# Substitutions in a nanobody against peptidoglycan-associated protein

The target is peptidoglycan-associated protein, or possibly one domain of it.

Target sequence: MGETKIPSETIGTAAGIGETISEGRTSDPMHPIYFDFDRFNIRDDMKPVMEDNALFLLNYPEFRIEIQGNCDERGTNEYNLALGERRAKAAKAYLVNLGVNPDRIDTVSFGEERPLAPEHNEEAWAKNRRDDFVIIK

Starting nanobody, numbered sequentially along the chain: QVQLQESGGGLVQPGGSLRLSCAASGFTSNNAIMRWYRQAPGEEREFVAFITVVNGNTNYADSVKGRFTISRDNGKNTLYLQMNSLKPEDTAVYFCVARRRRGPESWGQGTQVTVSS

In silico complex, binder last:
Amino acid sequence: MGETKIPSETIGTAAGIGETISEGRTSDPMHPIYFDFDRFNIRDDMKPVMEDNALFLLNYPEFRIEIQGNCDERGTNEYNLALGERRAKAAKAYLVNLGVNPDRIDTVSFGEERPLAPEHNEEAWAKNRRDDFVIIK
Amino acid sequence: QVQLQESGGGLVQPGGSLRLSCAASGFTSNNAIMRWYRQAPGEEREFVAFITVVNGNTNYADSVKGRFTISRDNGKNTLYLQMNSLKPEDTAVYFCVARRRRGPESWGQGTQVTVSS
């Protein structure tokens, strides 16, 4: 093991991408985004995260992703299934506007049915109001 | 550290053209997005256009589509905004903005564009 790697190629190396979780259920090196209650717009503080996700996808054109929309428990299952879908689609639209090919992006909603945190308080609900970005092959 | 310097603003008649320039320094990566924003007096900042450095993808606000063109000169590390068919509604301070992946957003000082008869 004495081989020297050329530093400029580390940006383009795909080894290990998608094999671990960065946060929530999102594949490393992508990051999840979070939403305010009953909203599906991309918060201003999440826009840098979306830009980071888009720039990753643009540099690694071989990967496809699934955006998984999630909600906290408040509201009906049917309402939250629709809200999760809107959250996932808002994130997809954002990535497409930044130049990611829409064919690389699937969306799905889990509504309130896959909480990261099951507790009934604002700390847990904030974690559950999210989109995850999962790398698929 | 990214530093941005805009130029090319000025006074122009309706229907006229201007070309804004933004000289960027401190850029060492092709993993970035560059943008133009504008802000009219008393209004919030408005997105105008962006270009992604890695593949040259562009997008425009609906209000400027077909009239404005964003471009970049790789050799000079300069961002441009060609503004044609200018309207009084385009009057604003125009800002060059750049962000590298996982880096902070950098803003220029702005250049005034005034469209008036």

All structures and effects on binding described here are computed predictions, not measurements.

## CDR1 and CDR2 around the target's leucines

The first design, N30Y, is predicted to diminish binding. Binder N30, in CDR1, only grazes target N59. With the much larger tyrosine in its place, the nanobody cannot be positioned reliably on the target, so no particular contact explains the loss. The starting nanobody remains the parent sequence, on which the next design is built and against which it is judged.

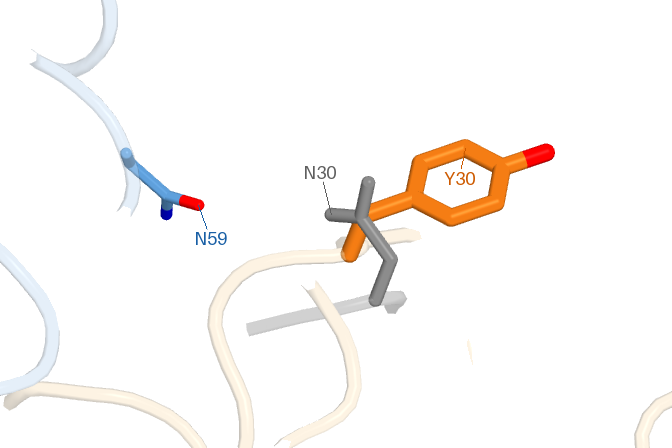
N30Y is shown near target N59, with the old side chain in gray, the new one in orange and the target in blue. Here and below, any dashes link polar atoms that lie close in one sampled model; the text counts only contacts that most of the models share.

With V54P, predicted affinity rises sharply. The valine, in CDR2, rests against target L58, whereas proline touches both L55 and L58. Binder N55 also comes to lie on target L58, although binder F50 loses its contact with target N97. Proline offers a compact nonpolar ring and restricts the backbone, so it may both fit the two leucines and steady the loop. V54P is carried forward.

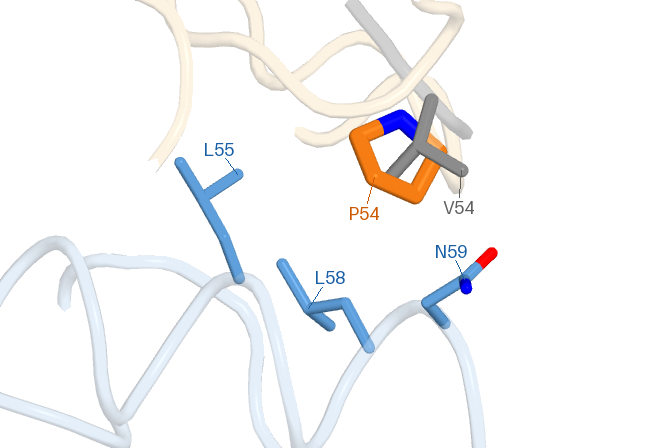
V54P is shown with target L55, L58 and N59.

I33Y underperforms by a wide margin in silico. In the parent sequence, this CDR1 isoleucine sits against target E51 and L55, one helical turn apart. The tyrosine design has no dependable modelled arrangement. The long aromatic side chain may be hard to accommodate so close to the helix, and isoleucine stays.

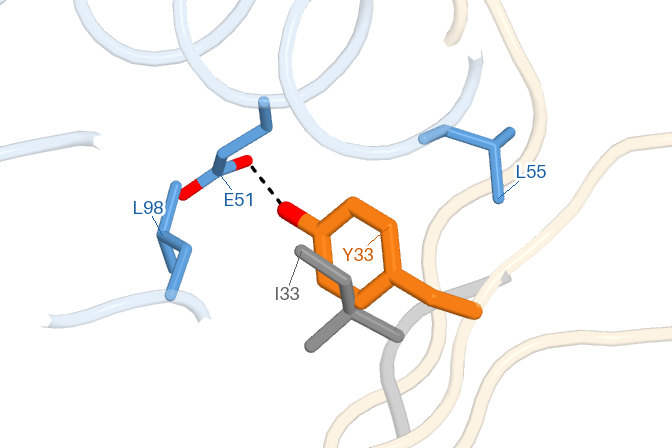
I33Y is shown with target E51, L55 and L98.

N57H is predicted to boost binding. Binder N57, in CDR2, hydrogen bonds to the backbone of target N97 and L98 and lies against L98 and G99. Histidine gives up the bond to L98 but preserves the rest. Elsewhere, binder N31 gains a hydrogen bond to target N59, which binder P54 now also touches. The flat imidazole ring may cover this helix end while letting the other contacts settle. The parent sequence becomes V54P+N57H.

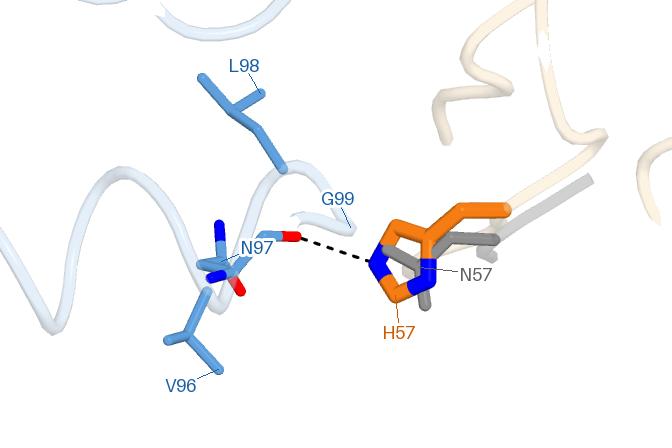
N57H is shown with target V96, N97, L98 and G99.

## The acidic patch and the helix end at L98

Predicted affinity falls steeply with R99G. Binder R99, in CDR3, leans on target P48 and forms salt bridges with E51 and D52. Arginine suits this site because its long chain carries a broad, positively charged group that can serve neighboring carboxylates. Glycine has no side chain for either role, which probably explains why no reliable complex emerges. The substitution is discarded.

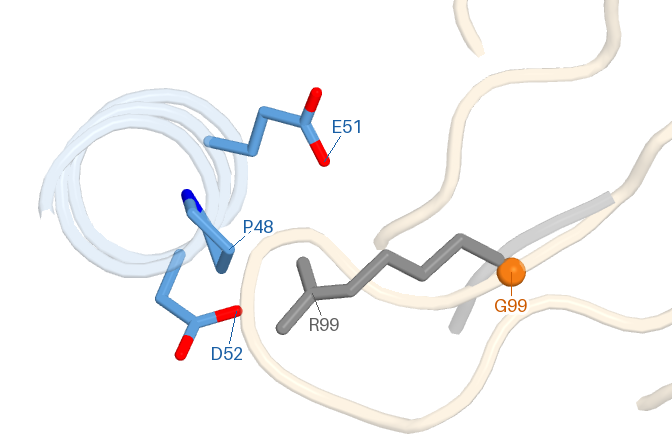
The R99G design is overlaid on the parent sequence's pose, with target P48, E51 and D52.

F50Y underperforms in silico. Binder F50, in CDR2, makes a nonpolar contact with target L98. Tyrosine keeps it and adds hydrogen bonds to target N97, including its backbone, so the contacts alone do not explain the result. One possibility is that the new bonds fail to repay the cost of stripping water from the hydroxyl group. The parent sequence retains F50.

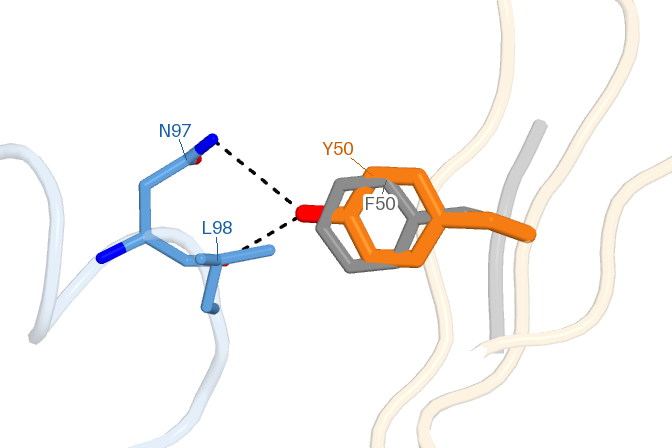
F50Y is shown with target N97 and L98.

At the same position, F50W is predicted to diminish binding. Tryptophan reaches target N97 as well as L98, and binder T52 gains a contact with L98. Again, the added contacts bring no benefit. Both replacements are larger and have a polar group that phenylalanine lacks, which suggests that the site prefers a plain aromatic ring. Phenylalanine is kept.

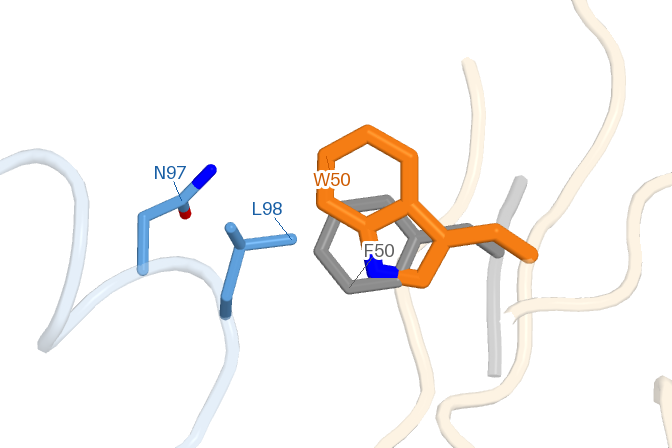
F50W is shown with target N97 and L98.

R99P brings a large fall in predicted affinity. Proline cannot reproduce the arginine's salt bridges with target E51 and D52, and the nanobody's placement becomes uncertain. Glycine loosens a backbone and proline stiffens it, yet the two fare alike here. The likeliest common cause is the missing arginine side chain, which the parent sequence keeps.

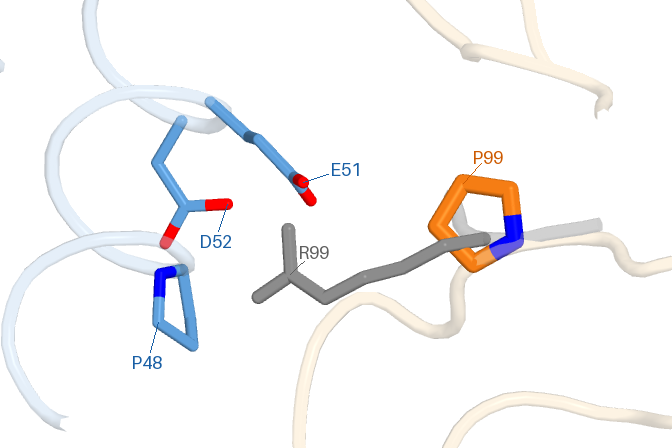
The R99P design is overlaid on the parent sequence's pose, with target P48, E51 and D52.

## The target's N-terminal loop and the adjacent helix

N31Y is predicted to diminish binding greatly. Binder N31, in CDR1, uses its small amide to hydrogen bond with target N59. Tyrosine also has a polar tip, but holds it much farther from the backbone on a rigid ring. A mismatch in size is plausible, although the modelled complex is too uncertain to confirm it. Asparagine stays.

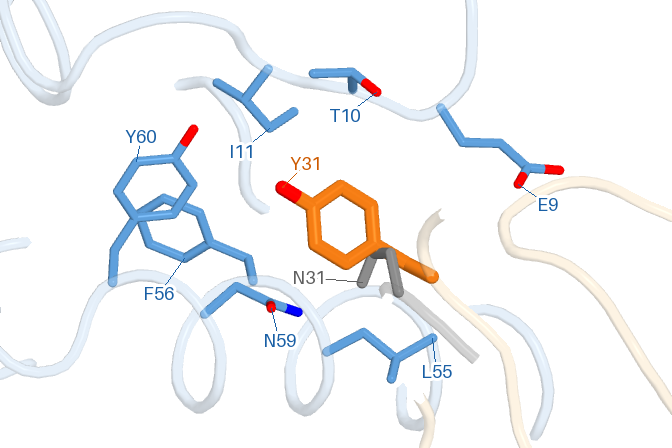
N31Y is shown with target residues including E9, T10, L55, F56 and N59.

With S29F, predicted affinity drops far below that of the parent sequence. Binder S29, also in CDR1, makes only glancing contact with target E9. Phenylalanine puts a bulky nonpolar group near this acidic loop residue and removes a hydroxyl that could bond to it. That explanation is tentative because the design finds no convincing position on the target. It is set aside.

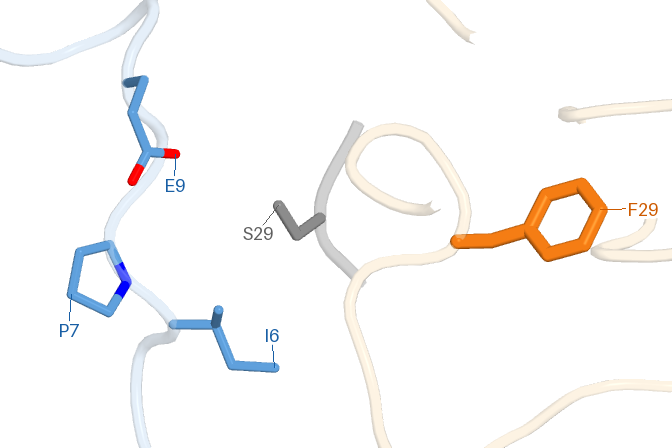
The S29F design is overlaid on the parent sequence's pose, with target I6, P7 and E9.

R102I underperforms in silico. This CDR3 position hydrogen bonds to target D52 through its own backbone, so the bond survives the change of side chain. However, binder E105 now lies close to target E51, bringing like charges together. That repulsion, along with the removal of a positive charge near an acidic surface, may account for the decline. R102 is retained.

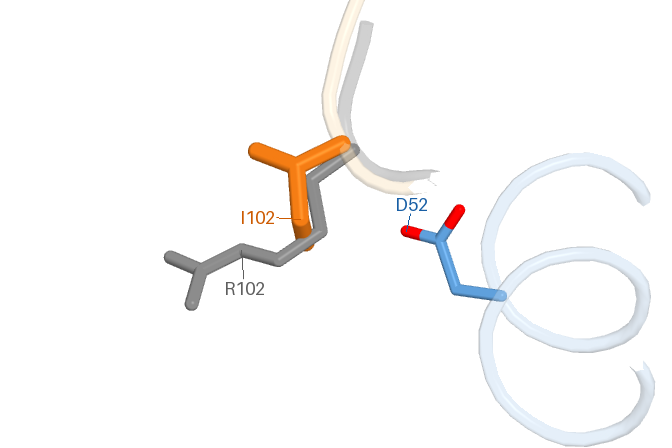
R102I is shown with target D52.

I33Y, this time made on V54P+N57H, is predicted to diminish binding. Like isoleucine, the tyrosine lies against target E51 and L55, and it also hydrogen bonds to their backbone. The nanobody shifts, however. Binder N30 gains contacts with target T10 and I11, and binder N31 with target L55, while binder P54 loses its hold on target L55, L58 and N59. Making room for tyrosine appears to cost more in CDR2 than it earns in CDR1, and the parent sequence is unchanged.

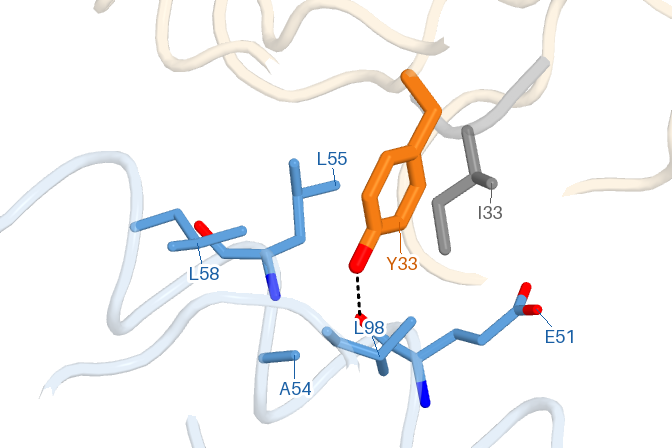
I33Y is shown with target E51, A54, L55, L58 and L98.

T28M leaves predicted affinity about where it was. Neither threonine nor methionine at this CDR1 position makes a lasting contact with the target. The longer, more hydrophobic side chain presumably has nothing to settle against, and the substitution is not adopted.

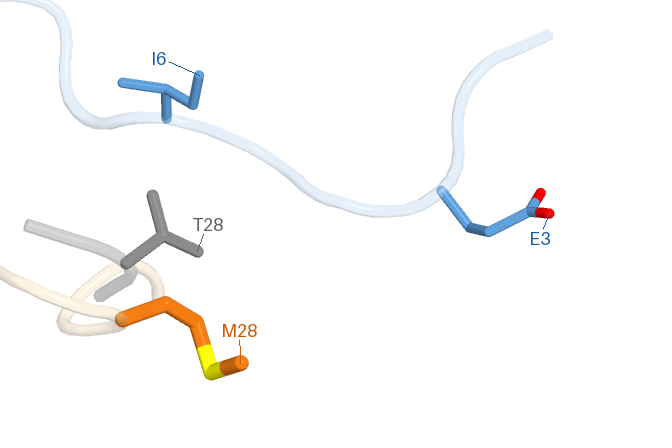
T28M is shown with target E3 and I6.

## The target's D52–L55 face and the rim at N97

Predicted affinity rises with R101Y. Binder R101, in CDR3, lies across target D52, L55 and F56 and hydrogen bonds to the backbone of P29 and D52. Tyrosine keeps only the packing against D52 and L55, but the neighboring binder R100 gains a salt bridge with target E9. The ring may cover the helix well enough while allowing the loop to present R100 to that glutamate. The parent sequence becomes V54P+N57H+R101Y.

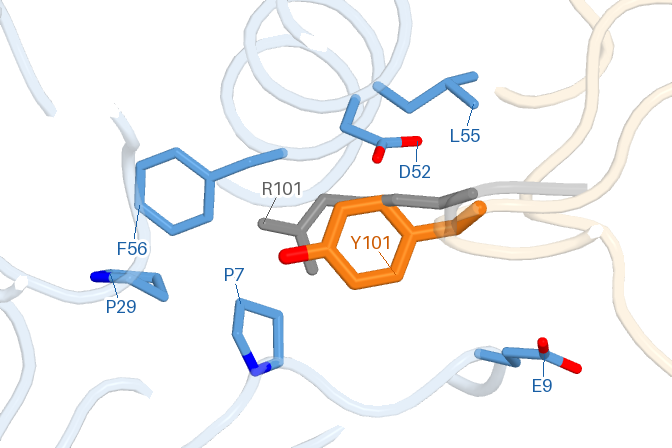
R101Y is shown with target P7, E9, P29, D52, L55 and F56.

N59K, in the binder's CDR2, performs about the same as the parent sequence in silico. The asparagine hydrogen bonds to target N97, whereas lysine simply rests against it, and binder T52 picks up a contact with target L98. The lost bond and the added packing may roughly cancel. The binder keeps N59.

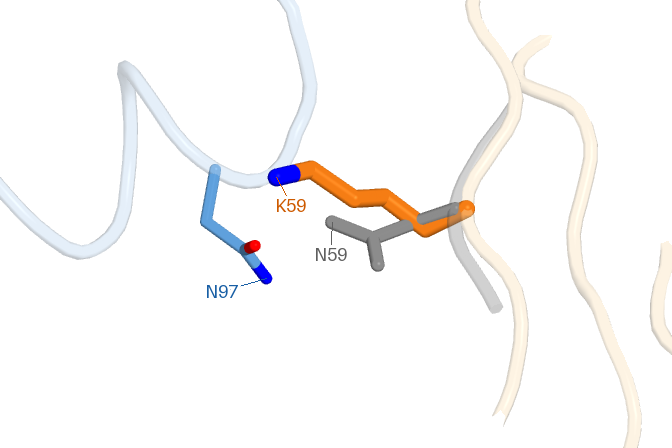
The binder substitution N59K is shown with target N97.

Y101E is predicted to diminish binding severely. Tyrosine spans target D52 and L55, but glutamate touches only D52, placing one acidic residue against another. Binder R100 also loses its salt bridge with target E9, and binder R102 its hydrogen bond to the backbone of target P29. Repulsion and lost nonpolar contact probably unsettle this stretch of CDR3. Tyrosine is retained.

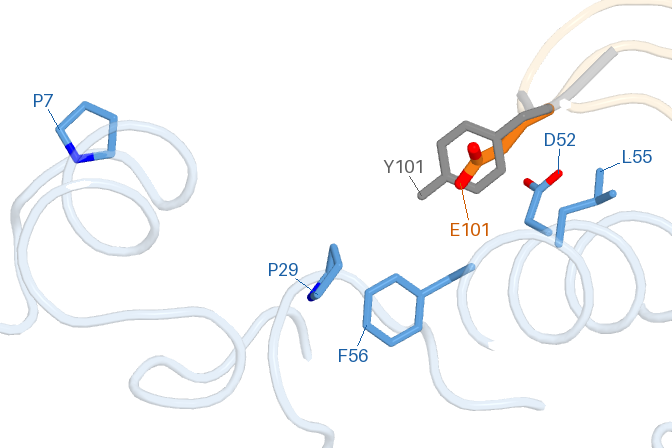
Y101E is shown with target P7, P29, D52, L55 and F56.

## The interface as a whole

The best design overall is V54P+N57H+R101Y, which far outperforms the starting nanobody in silico and has a confidently modelled interface.

Final sequence: QVQLQESGGGLVQPGGSLRLSCAASGFTSNNAIMRWYRQAPGEEREFVAFITVPNGHTNYADSVKGRFTISRDNGKNTLYLQMNSLKPEDTAVYFCVARRYRGPESWGQGTQVTVSS

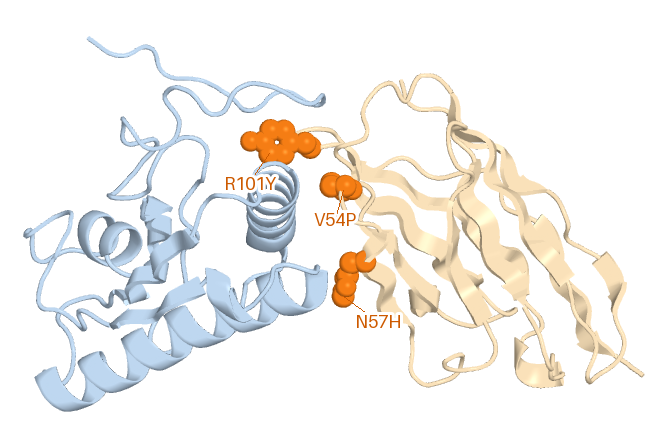
The final complex is shown with the target in pale blue, the binder in pale orange and the side chains from V54P+N57H+R101Y as orange spheres.

The predictions favor a binder that meets this target's acidic residues with positive charge. Binder R99 pairs with target E51 and D52, and neither replacement tried there is tolerated. Binder R35 and R100 add salt bridges to target E51 and E9, respectively, although neither is tested by substitution. Arginine is preferred to isoleucine at binder position 102. Position 101 appears to need a side chain that covers target L55 without repelling D52, and tyrosine is the best of those tried.

Against the target's leucines, the predictions favor a close nonpolar fit: binder I33 on L55, binder P54 across L55 and L58, and binder F50 on L98. Around these, polar binder residues supply hydrogen bonds, with H57 reaching the backbone of target N97, S29 the backbone of target E9, and N31 reaching target N59.

The predictions argue against aromatic bulk at binder positions 29, 30, 31 and 33, a larger ring at 50, removal of the arginine at 99 and a negative charge at 101. They also caution against judging a substitution by its own contacts. A side chain can gain hydrogen bonds while predicted affinity falls, or lose them while it rises, so its effect on the rest of the interface needs equal attention.